# Side-chain swaps in a nanobody designed against an antibiotic biosynthesis monooxygenase

The target is an antibiotic biosynthesis monooxygenase from Pseudomonadota.

Target sequence: MPGNTSKSQRIYRVDRFAVPISVRAEFLDRVRQTHEVLRTQPGFLQDMLLEQAAGNEHHIVTIVEWEDAAALAPAKVNVQAMQRKMNFDPQEFLAQNGIKAEIGNYLSI

Starting nanobody (VHH), numbered sequentially: QVQLQESGGGLVQAGSSLRLACAATGSTLRINLAGWYRQAPGKQRGMVAIITSSGTAGYADSVKGRFTISRDNAKNTVYLQMNSLKPEDTATYYCHAELLGGVSWFFLGPDYWGQGTQVTVSS

The two are predicted to dock like this:
């Protein structure tokens, strides 16, 4: 069946954050911990962390390239397991620290 | 309780059309990344089509030009229009969706699968 080629169905998870400078260091530690788990997951291809300094808030972009969308759900399970083990609630962390987030899913063209 | 409710499967003759629907119910969370997958007996589940929250779609080569994935965000529902059906499209079709409350970080949105709907295409 010539229906699923990894190149035509690559998916990129691109998340954009506005992070107050006072919590930047902890935010980046949490991102690094998450990306360490992602790098071990089947279907992971590469990641990138980008930053734009912008006064009192830094704009941070995380990019993760996946072989296909089917890889995302198992990866989330393992990230969530890590977060529970570390007693970390990311939704609470974002809300308590005024971190604004936007996610996107991009398909390769 | 959050559920993906699939509908629209059935037994049809080759050349016919079917429209599958997958509605997310039981939550205020909205469908983000979603798709349809299919599994025929003795085969692994494979991607048929995926759609992003903005409506960008990707398709398996075997269905391009015949199948169209779409979404109705007001109804929290994803559709698969299947035209020019062939016997090789016979499979159980599963809806998959990531549900989000408008904020996502560290892959937090829960993923759900539907129970599957049978599509059988006779020659």
């Amino acid at each position: 069946m010539p229906g699923n080629t990894s190149k035509s169905q690559r998916i990129y998870r691109v998340d954009r954050f506005a992070v107050p400078i006072s919590v930047r260091a902890e935010f980046l530690d949490r991102v690094r911990q998450t990306h360490e788990v992602l790098r071990t997951q089947p279907g992971f291809l590469q990641d990138m962390l980008l930053e734009q300094a912008a006064g009192n808030e830094h704009h941070i972009v995380t990019i993760v390239e996946w072989e296909d969308a089917a890889a995302l759900a198992p990866a989330k399970v393992n990230v969530q397991a890590m977060q529970r083990k570390m007693n970390f609630d990311p939704q609470e962390f974002l809300a308590q620290n005024g971190i604004k987030a936007e996610i996107g899913n991009y398909l390769s063209i | 309780q959050v559920q993906l409710q699939e509908s629209g499967g059935g037994l049809v003759q080759a050349g016919s059309s079917l429209r599958l629907a997958c509605a997310a119910t039981g939550s205020t969370l909205r469908i983000n990344l979603a798709g349809w997958y299919r599994q025929a007996p003795g085969k692994q589940r494979g991607m048929v089509a995926i759609i992003t929250s903005s409506g960008t779609a990707g398709y398996a080569d075997s269905v391009k030009g015949r199948f169209t994935i779409s979404r109705d965000n007001a109804k929290n529902t994803v559709y698969l229009q299947m035209n020019s059906l062939k016997p090789e499209d016979t499979a159980t079709y599963y809806c998959h969706a990531e549900l989000l409350g408008g904020v996502s970080w560290f892959f937090l949105g829960p993923d759900y699968w539907g129970q599957g709907t049978q599509v059988t295409v006779s020659s």

All structures and outcomes here are computed predictions, untested by experiment.

Mutant 1. For the S104->N/W105->Y variant, predicted affinity holds steady, and the starting sequence remains the working design. In the binder's CDR3, W105 lies against target F27, R30, V31, F88, P90, F93 and L94. Tyrosine gives up this mostly hydrophobic patch for target Q91, while N104 only grazes target I103. Binder F106 picks up target L94, which may partly compensate.

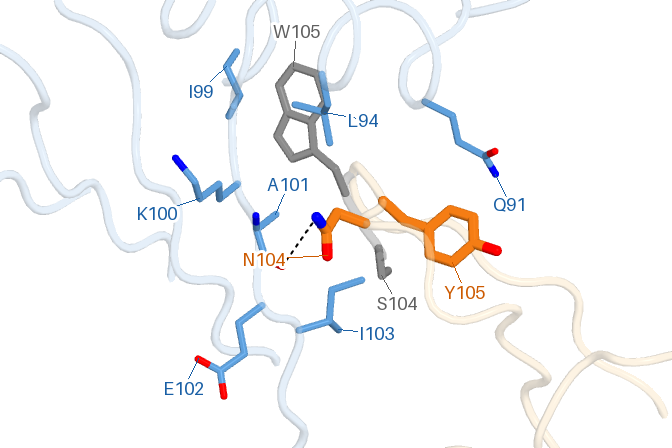
S104->N/W105->Y near target Q91, L94 and I103, with old side chains gray, new ones orange and target residues blue. These views use one predicted model apiece and draw its polar contacts as dashes; only those that persist from model to model count as bonds in the text.

Mutant 2. Computed against the working design, L108->V/D111->Y is negative for binding. In CDR3, V108 loses leucine's contact with target P90, and Y111 gives up a salt bridge to target K76 while hydrogen-bonding to target R13. K76 also loses its salt bridge with binder E98. The broken charge pairs may explain the decline, but neither swap is isolated.

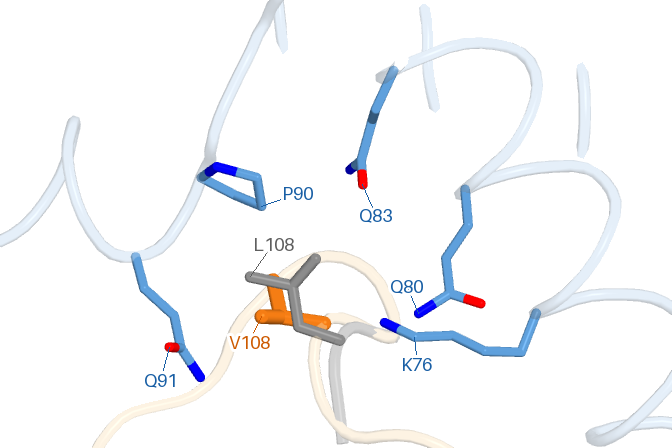
L108->V near target K76, Q83 and P90.

Mutant 3. For the F107->L variant, predicted binding to the target persists about unchanged. The CDR3 phenylalanine touches target R13, L38, W66, L72 and K76, of which leucine keeps only L38 and K76. The aromatic ring therefore seems dispensable.

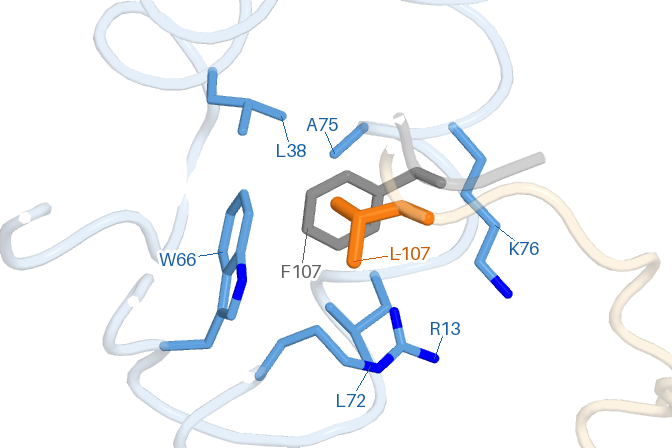
F107->L among target L38, W66, L72 and K76.

Mutant 4. Were the binder to take on W105->R, the expected result would be weaker binding. Arginine abandons the tryptophan's hydrophobic patch and only brushes target I103, and the binder shifts. Mutant 1 gives up the same patch at no net cost, so the added charge or the altered placement may matter more than the lost packing.

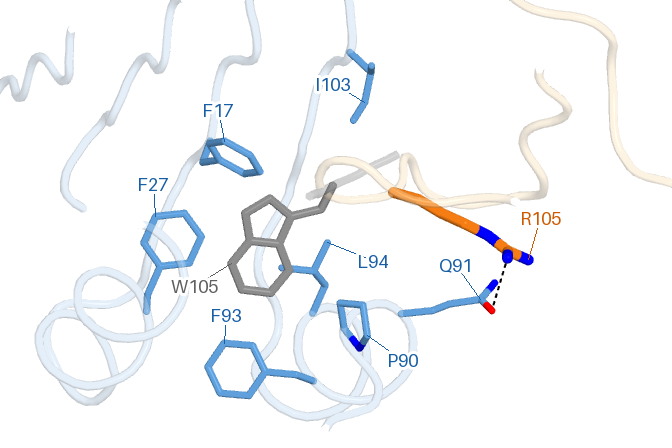
W105->R near target F27, P90, L94 and I103.

Mutant 5. For the W105->Y/D111->Q variant, predicted affinity improves greatly, and it becomes the working design. The binder settles into a new position, with Y105 hydrogen-bonded to target Q91 and framework Y37 to target D68. Neutral Q111 rests on target L72, A73 and K76 without the aspartate's salt bridge. Tyrosine brings no gain alongside N104 in mutant 1, which hints at a role for glutamine, but the credit belongs to the pair.

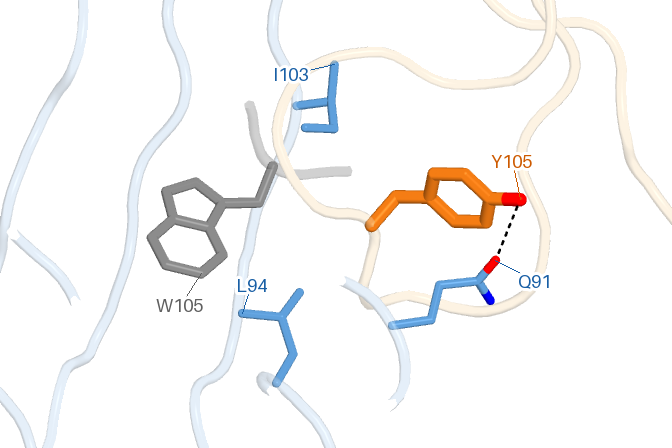
W105->Y near target Q91, L94 and I103, with the old binder laid onto the new pose.

Mutant 6. Computed against the working design, F106->S is strongly negative for binding. In CDR3, F106 now contacts target F17, F27, R30, F88, P90 and L94, covering much of the patch that binder W105 first occupied. With serine, the binder cannot be placed reliably. A small polar side chain presumably leaves this hydrophobic site unfilled.

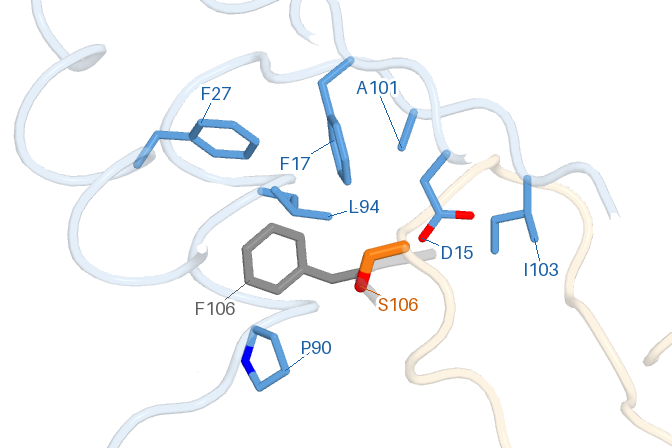
F106->S near target F17, F27, P90 and L94.

Mutant 7. For the H96->I variant, modelled binding deteriorates sharply. At the base of CDR3, histidine only skims target A69, A70 and A73, and isoleucine skims A70 alone. Binder L33 and T52 lose their hold on target A69 and N105, respectively. The direct contacts do not explain so large a drop; histidine may help support the loop.

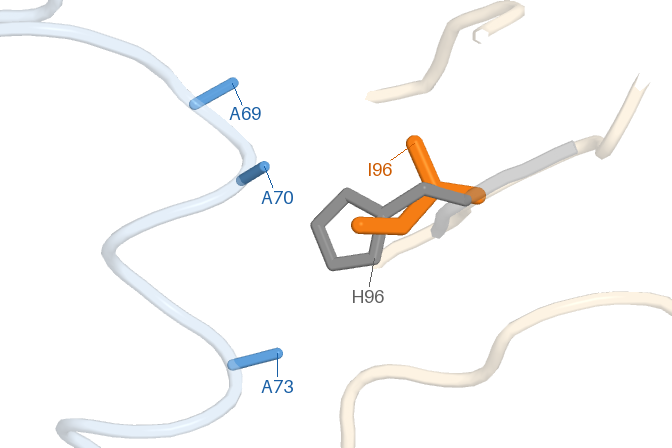
H96->I beside target A69, A70 and A73.

Mutant 8. Were the binder to take on Y105->H, no real change in binding would be expected, and tyrosine stays. Histidine loses the hydrogen bond to target Q91 and makes only glancing contact with target Q91, L94 and I103. That bond appears to contribute little.

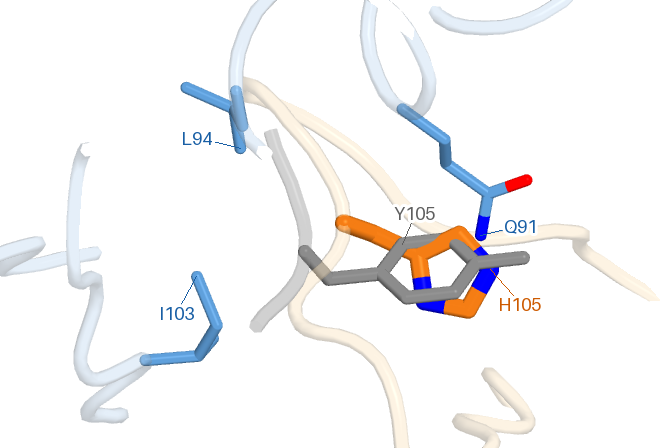
Y105->H near target Q91, L94 and I103.

Mutant 9. For the G109->K variant, predicted affinity declines steeply. The CDR3 glycine lies just within reach of target R13 and K76. Lysine packs against target I103 but brings a positive charge close to R13, which loses its hydrogen bond to the backbone of binder F107. Repulsion and added bulk are both plausible causes.

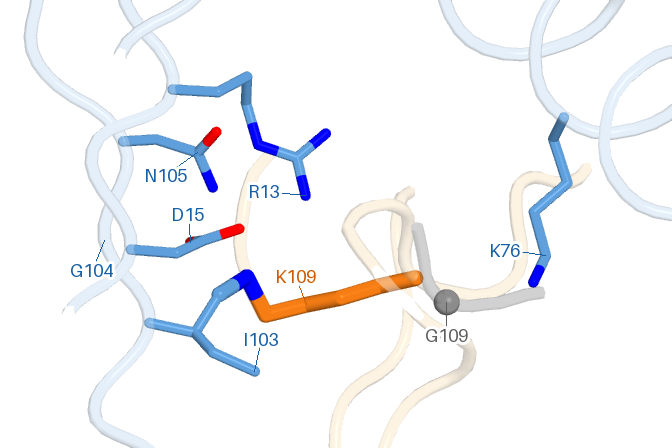
G109->K near target R13, K76 and I103.

Mutant 10. Computed against the working design, N32->L is negative for binding. In CDR1, asparagine lightly touches target I103 and N105, whereas leucine packs against I103. Binder Y105 meanwhile moves from target Q91 to A101 and I103. The added hydrophobic contact brings no net benefit, and the contacts offer no clear reason for the decline.

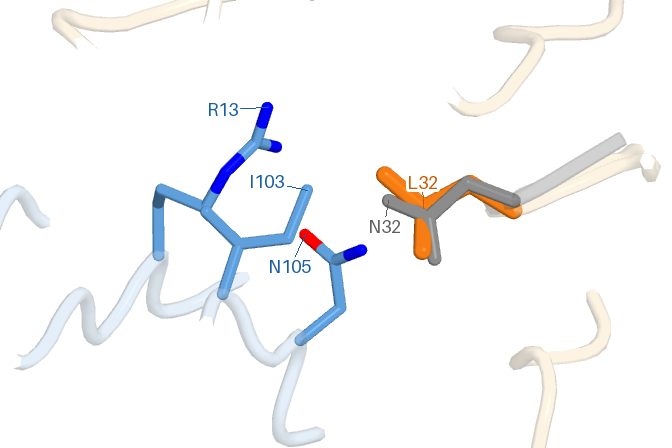
N32->L near target R13, I103 and N105.

Mutant 11. For the F107->I variant, predicted binding improves, and the swap joins the working design. Isoleucine keeps the backbone hydrogen bond to target R13 and the contact with target T34, but no longer packs against target V31. Binder Y105 exchanges its hydrogen bond to target Q91 for bonds to target R13 and D15. The smaller side chain may let the loop settle more comfortably, though it adds no contact itself.

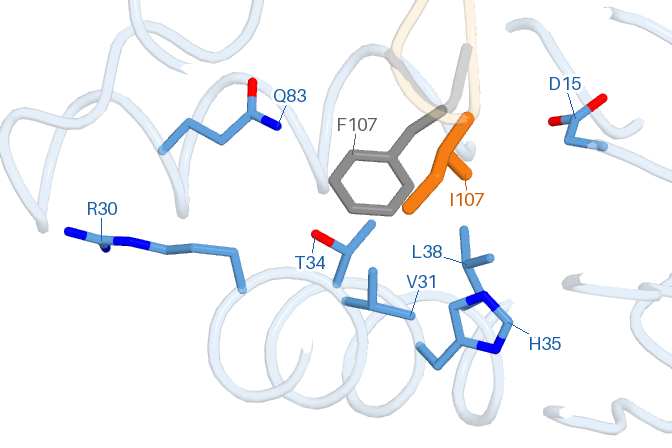
F107->I near target V31, T34 and H35.

Mutant 12. Were the binder to take on E98->D, the expected result would be a large loss of binding. The CDR3 glutamate forms a salt bridge with target R13, and the aspartate mutant yields no trustworthy complex. The charge is the same but the side chain is one carbon shorter, which suggests that reach matters.

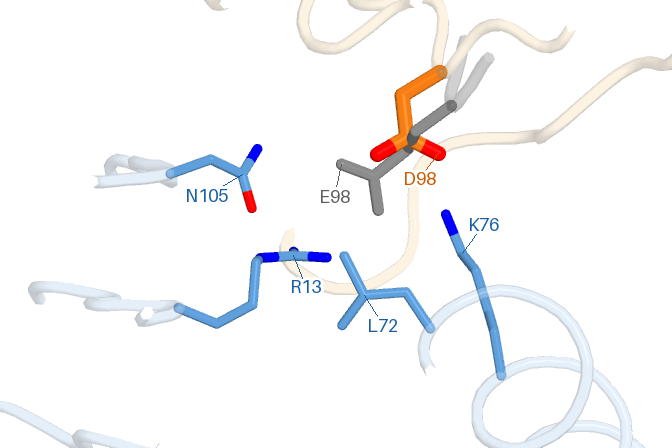
E98->D near target R13, K76 and N105.

Mutant 13. For the Y105->E/L108->F variant, predicted affinity falls a long way. E105 hydrogen-bonds to target Q91 but loses tyrosine's bonds to target R13 and D15 and its packing against I103. F108 keeps leucine's contacts with target L72, A75 and K76 and adds L38 and V79. The lost tyrosine contacts, the new charge or crowding by the ring could each be responsible.

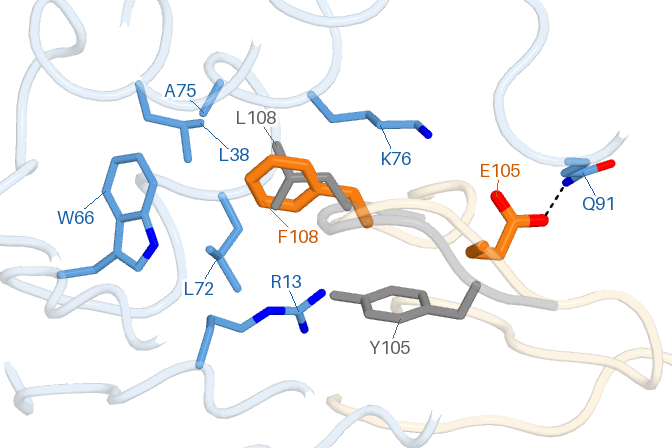
Y105->E/L108->F near target R13, L38, L72, K76 and Q91.

Mutant 14. Computed against the working design, I107->K is positive for binding and is carried forward. Beyond isoleucine's contacts with target R13 and T34, lysine lies along target F17 and H35, hydrogen-bonds to H35 and T62, and forms a salt bridge with target D15. This partly polar site seems to suit a long side chain with a hydrogen-bonding tip.

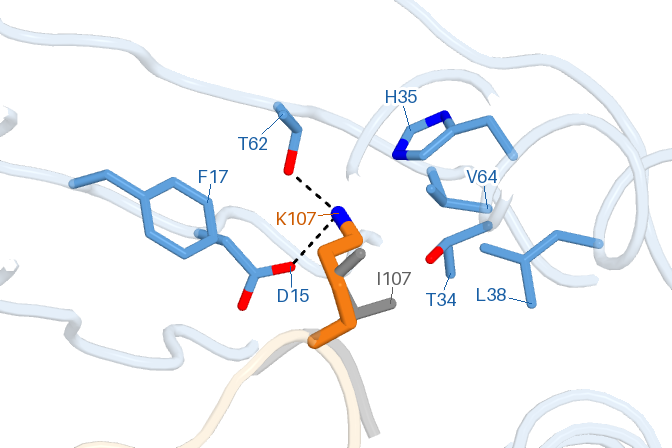
I107->K among target D15, F17, H35 and T62.

Mutant 15. For the K107->E variant, modelled binding stays about the same, and lysine is retained. Glutamate still packs against target F17 and H35 and hydrogen-bonds to H35 and T62, although it puts a like charge near target D15. Tolerance of this charge reversal suggests that the shared hydrogen bonds and packing matter more than the salt bridge.

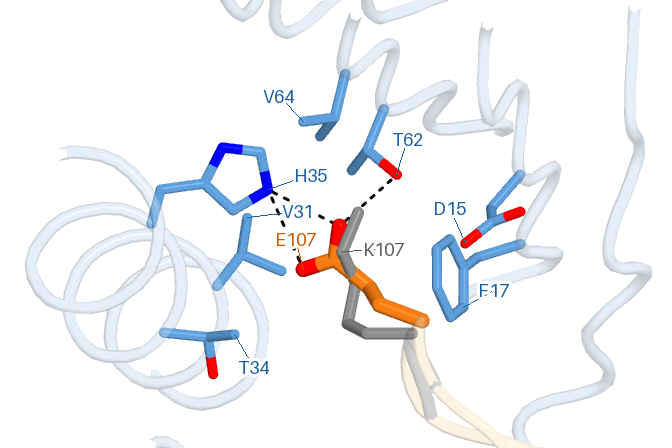
K107->E among target D15, F17, H35 and T62.

Mutant 16. Were the binder to take on L33->P/G109->M, much weaker binding would be expected. L33 in CDR1 sits against target I11, A69 and N105, while G109 grazes target R13, K76 and I103. The mutant's placement is too uncertain to read contacts from. Proline may distort CDR1 and methionine may crowd CDR3, but their effects cannot be separated.

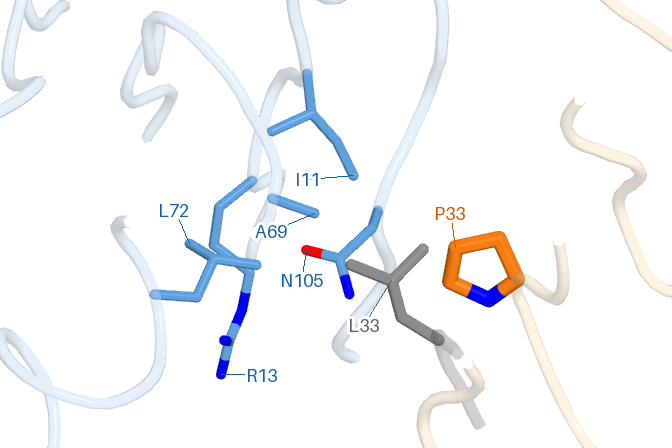
L33->P near target I11, A69 and N105.

The best design overall is mutant 14, which carries W105->Y/F107->K/D111->Q relative to the start. Its interface is confidently modelled, and it is predicted to bind far better than the starting nanobody.

Final sequence: QVQLQESGGGLVQAGSSLRLACAATGSTLRINLAGWYRQAPGKQRGMVAIITSSGTAGYADSVKGRFTISRDNAKNTVYLQMNSLKPEDTATYYCHAELLGGVSYFKLGPQYWGQGTQVTVSS

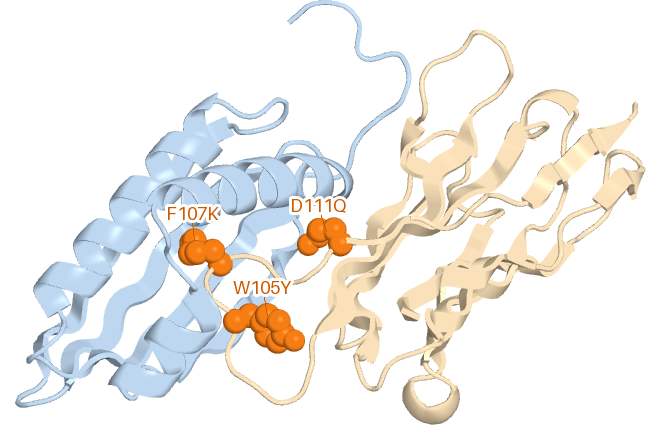
The whole final complex, with the target pale blue, the binder pale orange and the side chains that differ from the start as orange spheres.

The predictions favor an interface carried mainly by CDR3. Binder position 106 calls for a large hydrophobic side chain such as phenylalanine, set against target F17, F27, F88, P90 and L94. Position 107 does best with a long polar side chain, lysine or glutamate, that reaches target H35 and T62. Position 98 favors glutamate, paired with target R13. Y105 and Q111 are favored as a pair, with Q111 joining binder L108 against target L72 and K76. Outside CDR3, binder L33 covers target I11, A69 and N105, binder Y37 bonds to target D68, and binder I50, T52 and T56 meet target L107.

The predictions disfavor serine at binder position 106, a shorter acid at 98, arginine at 105, and lysine in place of G109 beside target R13. They also favor keeping binder H96 and N32, so light contact with the target is no assurance that a residue can be swapped freely.